# Mutating a nanobody against a bacterial reverse transcriptase domain-containing protein

The target is a bacterial reverse transcriptase domain-containing protein, possibly just one domain of it. The binding site spans helices and loops, mixing hydrophobic and charged residues.

Target sequence: MTKASIDLQDLRRRIYVKAKAEPSWRFWGLYVHVCQMETLRATYEMAKENDGAPGIDGVTFEAIETQGVEALLEQLRGELIGRTYQPLPARRQEIPKDGGKVRVLSIPAIRDRVVEGALKLILEPVFEADFQPGSYG

Starting nanobody: QVQLQESGGGLVQAGGSLRLSCVASGRLYDTDLIVWFRQAPGKERKFVAAIWSDKTRYAESVKGRFTISRDNAKNTVHLQMNSLKPEDTAVYYCHSFSFLQGAEYWGKGTQVTVSS

Backbone model:
């Protein structure tokens, strides 16, 4: 865990440096890093630390820990590499708030939090380096 | 396949405001890159504003006047345009890039005309 986190931090630093040096860089080649087990494992642990309610599939962190975290992550990696991953609908939960209004929570399945986290972990350094999307035109 | 549709354009006096909406036919994710571009007649399409996750970027010409925002519950991205100038006159396009699908999508555009 600690070694994987250090290696991942170095990857993110290299992504930042490259994006800063090449502001028009298109980052299509970063997808392979999203798919790595190290990335998925790190984002699973981050999602677990935040410990939210299960999504529409009812799958809890406890159930995943009992059935095997690595098995889930390998399945997700296979789906990502094969481009067959499709996130589930988020679960909607209304929370009452003052004035008779409601706050709507959108609660993704844990597996979908892992994938979203992996994308953010790899892509965030690009946006921190002042990426300019207008370079498409 | 995601389809995007812009709305909220129209004719407005200089100094006025408009709010553009971009509605997706499918689910938009925080990790999708959403960009507003604009194109004046005979000119190149130019970057206006972008949103990715909780991060936003703006062209220098619109900073402080335009605000991009996202409503994931409605699969909608908005562009609030304040203190409009005649130079803001253009067709405004919504563009999305899905990192999960490796695919780009464009709306058909909405006309904004700012008269002096």
């Amino acid at each position: 865990m600690t070694k994987a986190s250090i290696d991942l931090q170095d990857l993110r630093r290299r992504i930042y440096v490259k994006a800063k040096a090449e502001p028009s860089w298109r980052f299509w080649g970063l997808y392979v890093h999203v798919c790595q087990m190290e990335t998925l494992r790190a984002t699973y642990e981050m999602a677990k630390e935040n410990d939210g309610a299960p999504g529409i599939d009812g799958v809890t962190f406890e159930a995943i820990e009992t059935q095997g975290v690595e098995a889930l992550l390998e399945q997700l990696r296979g789906e990502l590499i094969g481009r067959t991953y499709q996130p589930l609908p988020a679960r909607r939960q209304e929370i009452p708030k003052d004035g008779g209004k409601v706050r709507v929570l959108s609660i993704p399945a844990i597996r979908d939090r892992v994938v979203e986290g992996a994308l953010k972990l790899i892509l965030e350094p690009v946006f921190e380096a002042d990426f300019q999307p207008g370079s498409y035109g | 396949q995601v389809q995007l549709q812009e709305s909220g354009g129209g004719l407005v006096q200089a100094g006025g405001s408009l709010r553009l909406s971009c509605v997706a036919s499918g689910r938009l994710y925080d990790t999708d890159l959403i960009v507003w571009f604009r194109q004046a007649p005979g000119k190149e399409r130019k970057f206006v504003a972008a949103i990715w996750s909780d991060k936003t970027r703006y062209a220098e010409s619109v900073k402080g006047r335009f605000t991009i925002s996202r409503d994931n519950a409605k699969n909608t991205v908005h562009l609030q345009m304040n203190s409009l100038k005649p130079e803001d006159t253009a067709v405004y396009y919504c563009h999305s890039f899905s990192f999960l699908q490796g695919a780009e999508y464009w709306g058909k555009g909405t006309q904004v005309t700012v008269s002096s």

All structures and binding effects here are model predictions, so experiments might show something different. Each mutant is compared with the baseline, the best design so far.

## L33W

In the nanobody's first binding loop, CDR1, L33 rests against target F127. What does tryptophan do here?

The modelled interface improves, and L33W joins the baseline. W33 keeps target F127 and also reaches V126, F131 and P133, suggesting that its broad ring fills a hydrophobic patch leucine only partly covers.

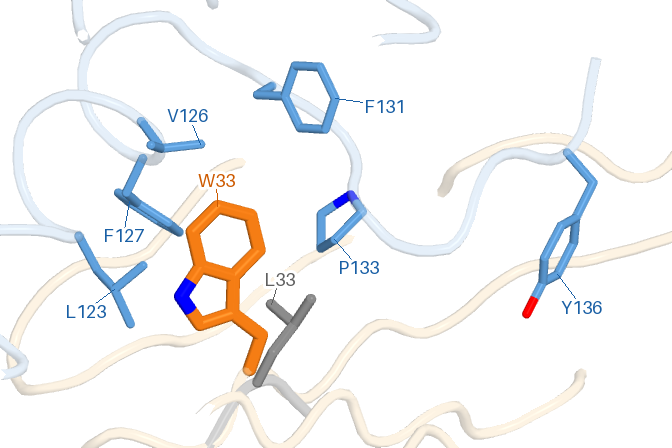
L33W near target V126, F127, F131 and P133, with the old side chain gray, the new one orange and target residues blue. Each close-up shows one of several predicted models, with close polar atoms joined by dashes; the discussion ignores those that don't recur across predictions.

## Y29R

Y29, also in CDR1, lies against target P87. How does arginine compare?

This mutant is predicted to bind more weakly. R29 still meets the proline, but nanobody F97 loses target P133, and nanobody E104 loses its hydrogen bond to target Y136. An uncharged side chain may better suit proline's nonpolar ring.

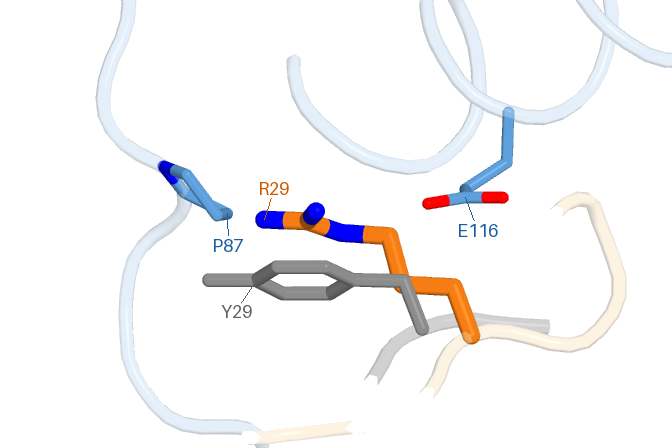
Y29R beside target P87 and E116.

## R57L

In CDR2, R57 touches target F127 and forms a salt bridge with target D130. What happens with leucine?

The modelled interface deteriorates sharply. No reliable binding pose emerges, so new contacts cannot be read. Leucine cannot pair with aspartate, making the missing charge a plausible cause.

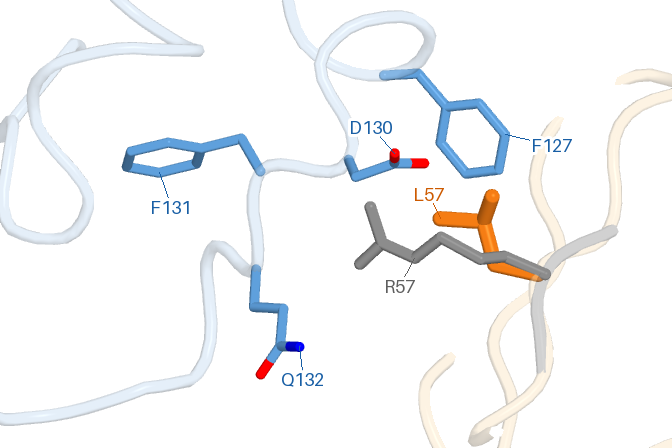
R57L laid onto the baseline's pose, near target F127 and D130.

## F97Y

F97 in CDR3 sits among target F27, W28 and P133. What does tyrosine's extra hydroxyl change?

It is predicted to diminish binding. Y97 retains only target F27, and nanobody F99 loses target W28. The polar hydroxyl probably fits poorly in this nonpolar cluster.

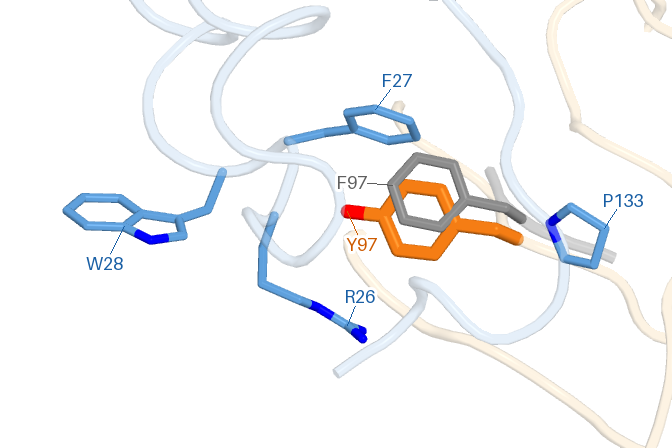
F97Y among target R26, F27, W28 and P133.

## F99H

CDR3's F99 nestles against target F27, W28, L30, Y31, V34, L119 and L123, with a backbone hydrogen bond to R83. How does histidine fare?

The result is a large predicted loss. H99 keeps target W28, L123 and R83 and hydrogen-bonds to the backbone of R26 and F27, but gives up the remaining packing. Those polar bonds apparently cannot replace a buried phenyl ring.

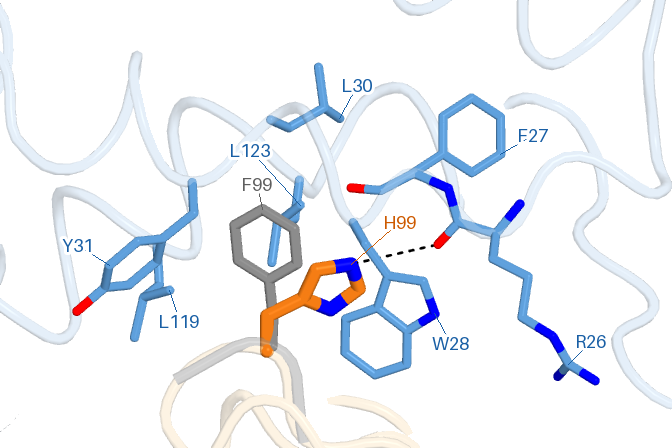
F99H surrounded by target F27, W28, L30, Y31, L119 and L123.

## R57K

Nanobody R57 pairs with target D130 while leaning on F127. What if lysine supplies the charge?

Predicted binding is essentially unchanged, and the baseline keeps arginine. K57 preserves both interactions, consistent with the positive charge being what matters.

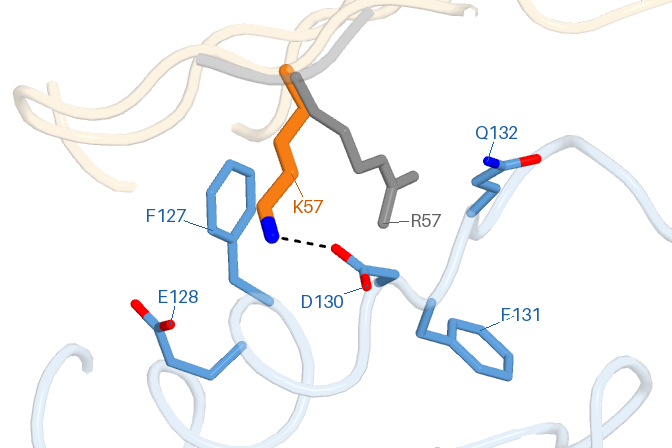
R57K beside target F127, E128 and D130.

## S53N

S53 in CDR2 hydrogen-bonds to target K120. What comes of substituting asparagine?

The mutant underperforms badly in silico. N53 only grazes that lysine, and the hydrogen bond is gone, as is the one between nanobody E104 and target Y136. Serine's short reach may place its hydroxyl where a longer side chain cannot settle.

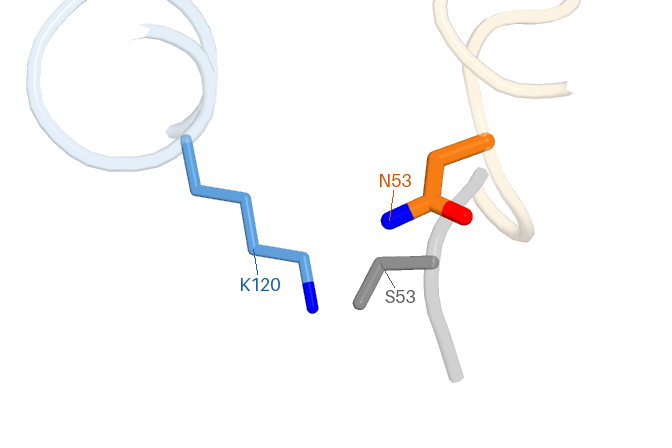
S53N next to target K120.

## W52F

CDR2's W52 lies across target K120, L123, E124 and F127. How does a smaller aromatic ring do?

It is predicted to boost binding, so W52F is carried forward. F52 keeps the same partners, while nanobody T31 gains packing against target E116, and nanobody S53 against target K120. The trimmer ring may let its neighbours sit closer.

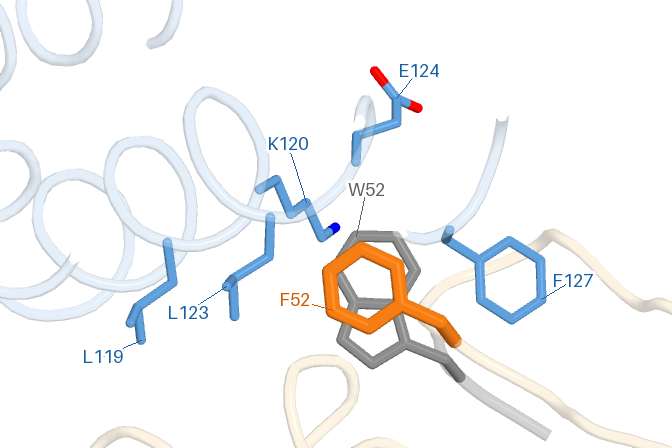
W52F against target K120, L123, E124 and F127.

## R57I

Nanobody R57 now packs against target F127 and D130, salt-bridging the latter. What does branched, nonpolar isoleucine do?

It is predicted to bind far more weakly. I57 still touches target F127 but loses D130. As with leucine, hydrophobic bulk seems a poor substitute for the charge pair.

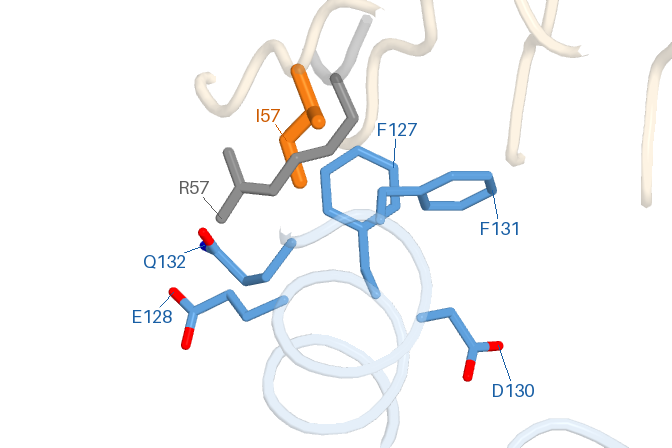
R57I near target F127 and D130.

## F52P

Nanobody F52 covers target K120, L123, E124 and F127. What happens when it becomes proline?

A steep predicted loss follows, and the mutant cannot be placed on the target with confidence. Proline removes the aromatic surface and constrains the backbone, either of which could be responsible.

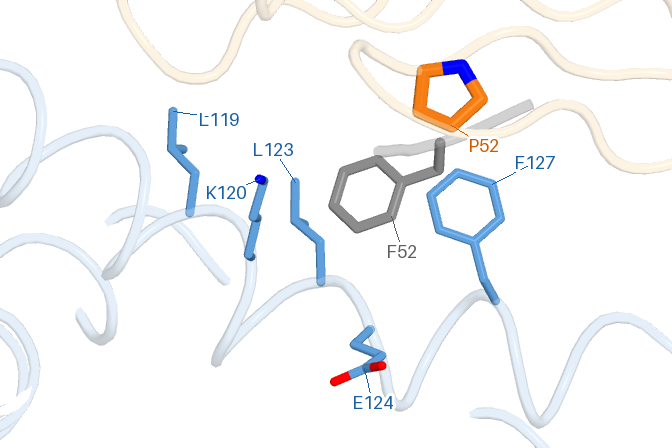
F52P superimposed on the baseline's pose, with target K120, L123, E124 and F127.

## Y29L

Back in CDR1, Y29 leans on target P87. How does leucine compare?

The modelled interface holds steady, and tyrosine stays. L29 also rests on the proline, suggesting that an uncharged packing surface suffices, aromatic or not.

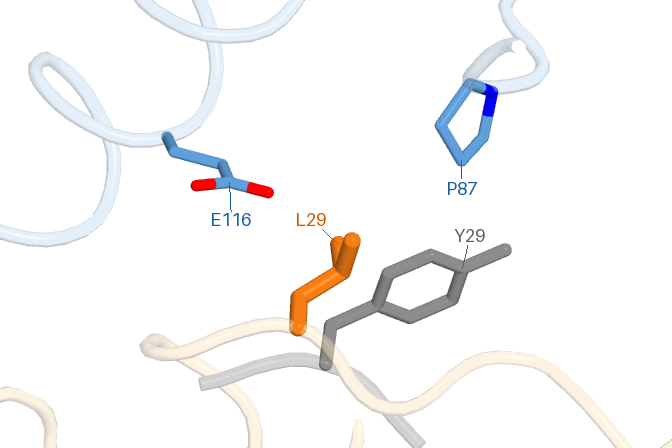
Y29L beside target P87 and E116.

## R57K alongside F52

Nanobody R57 still contacts target F127 and pairs with D130. What does lysine do now that the baseline carries W52F?

This time it is predicted to bind more tightly, and R57K is kept. K57 holds the salt bridge and adds hydrogen bonds to the backbone of target F127 and E128. Only nanobody position 52 differs from the earlier lysine mutant, so the smaller ring may permit this geometry.

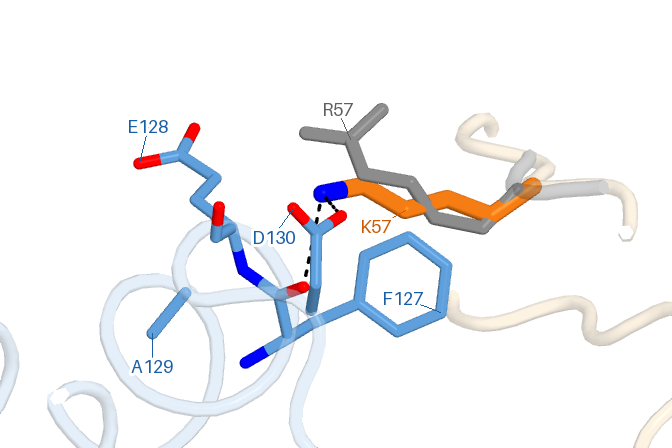
R57K with target F127, E128, A129 and D130.

## K55L

K55 in CDR2 runs along target E124 and F127 and forms a salt bridge with E128. What is the effect of leucine?

The modelled interface deteriorates. L55 keeps the packing but loses the salt bridge, which suggests that this acidic stretch favors a positive partner.

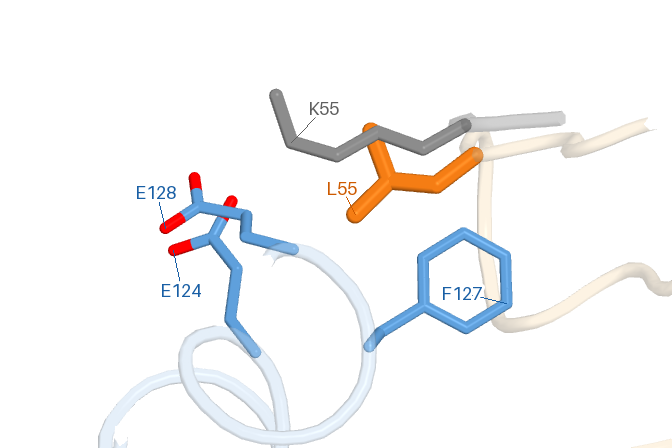
K55L near target E124, F127 and E128.

## Q101R

CDR3's Q101 only brushes target R83. Does arginine make a difference?

Predicted binding stays about level, so glutamine remains. R101 is just as peripheral, which probably explains the indifference, although nanobody W33 and S53 each shed some packing.

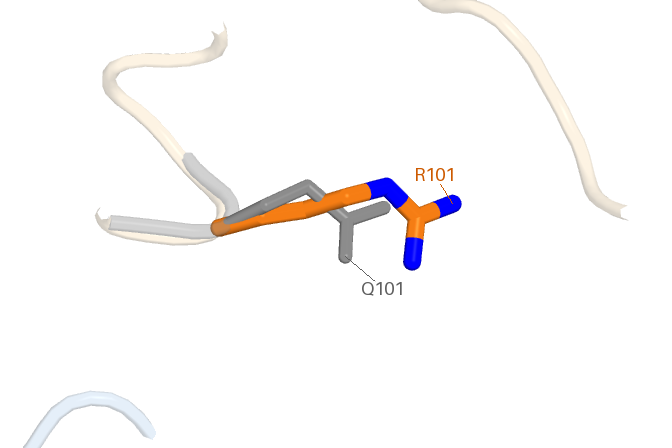
Q101R, with no target residue close enough to draw.

## S53D

Nanobody S53 both touches and hydrogen-bonds to target K120. What happens with a negatively charged aspartate?

The mutant underperforms in silico. D53 does form a salt bridge with the lysine, but nanobody R27 loses its hydrogen bonds to the backbone of target P87 and L88. As with asparagine, a larger side chain may disturb the fit, here at a cost elsewhere in the interface.

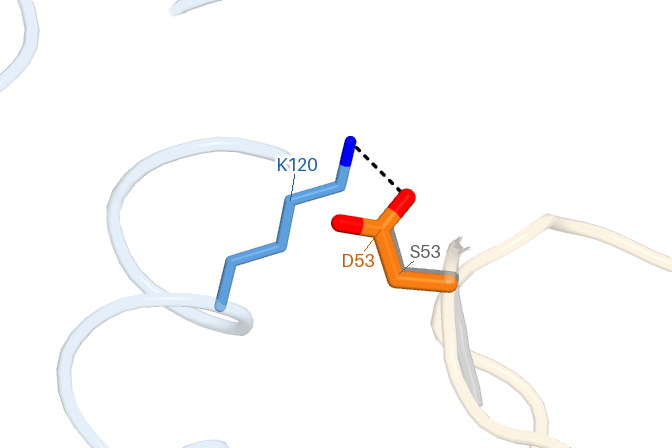
S53D next to target K120.

## I34T

I34 in CDR1 makes no lasting contact with the target. What does threonine change?

It brings a predicted loss. T34 has no stable contact either, yet nanobody R27 loses its bond to target P87, and nanobody H95 loses target P133 and G134. Direct contacts don't explain this; isoleucine may support the loops from within the fold.

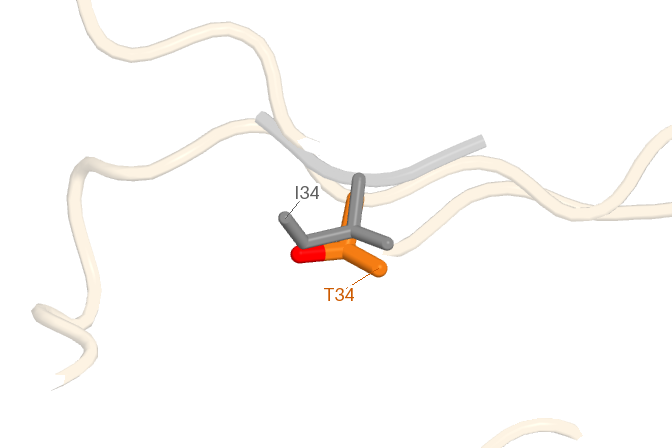
I34T, with no target residue near enough to show.

## The design with L33W, W52F and R57K

The best design overall carries L33W, W52F and R57K, and it far outperforms the starting nanobody in silico, with a confidently predicted interface.

Final sequence: QVQLQESGGGLVQAGGSLRLSCVASGRLYDTDWIVWFRQAPGKERKFVAAIFSDKTKYAESVKGRFTISRDNAKNTVHLQMNSLKPEDTAVYYCHSFSFLQGAEYWGKGTQVTVSS

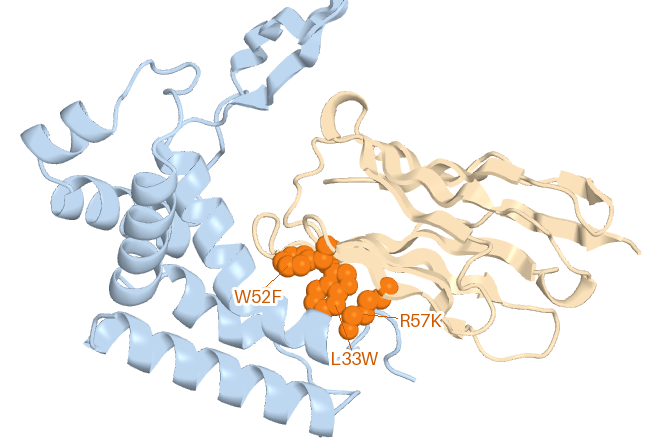
The final complex, with the target pale blue, the nanobody pale orange, and L33W, W52F and R57K as orange spheres.

## What this target wants from a binder

The predictions favor an aromatic core with rings matched to their sites. On the nanobody, that means tryptophan at 33 for the patch around target F127 and P133, phenylalanine at 52 along the target's K120 to F127 helix, and phenylalanines at 97 and 99 against target F27 and W28.

Around that core, they favor lysines at nanobody positions 55 and 57, facing target E128 and D130, and a small serine at 53 for target K120. Nanobody position 29 accepts tyrosine or leucine, and 101 accepts glutamine or arginine.

The changes to avoid, by these predictions, are more polar rings at nanobody positions 97 and 99, nonpolar replacements at 55 and 57, proline at 52, arginine at 29, and asparagine or aspartate at 53. Nanobody I34 is also best retained, even though it makes no steady contact with the target.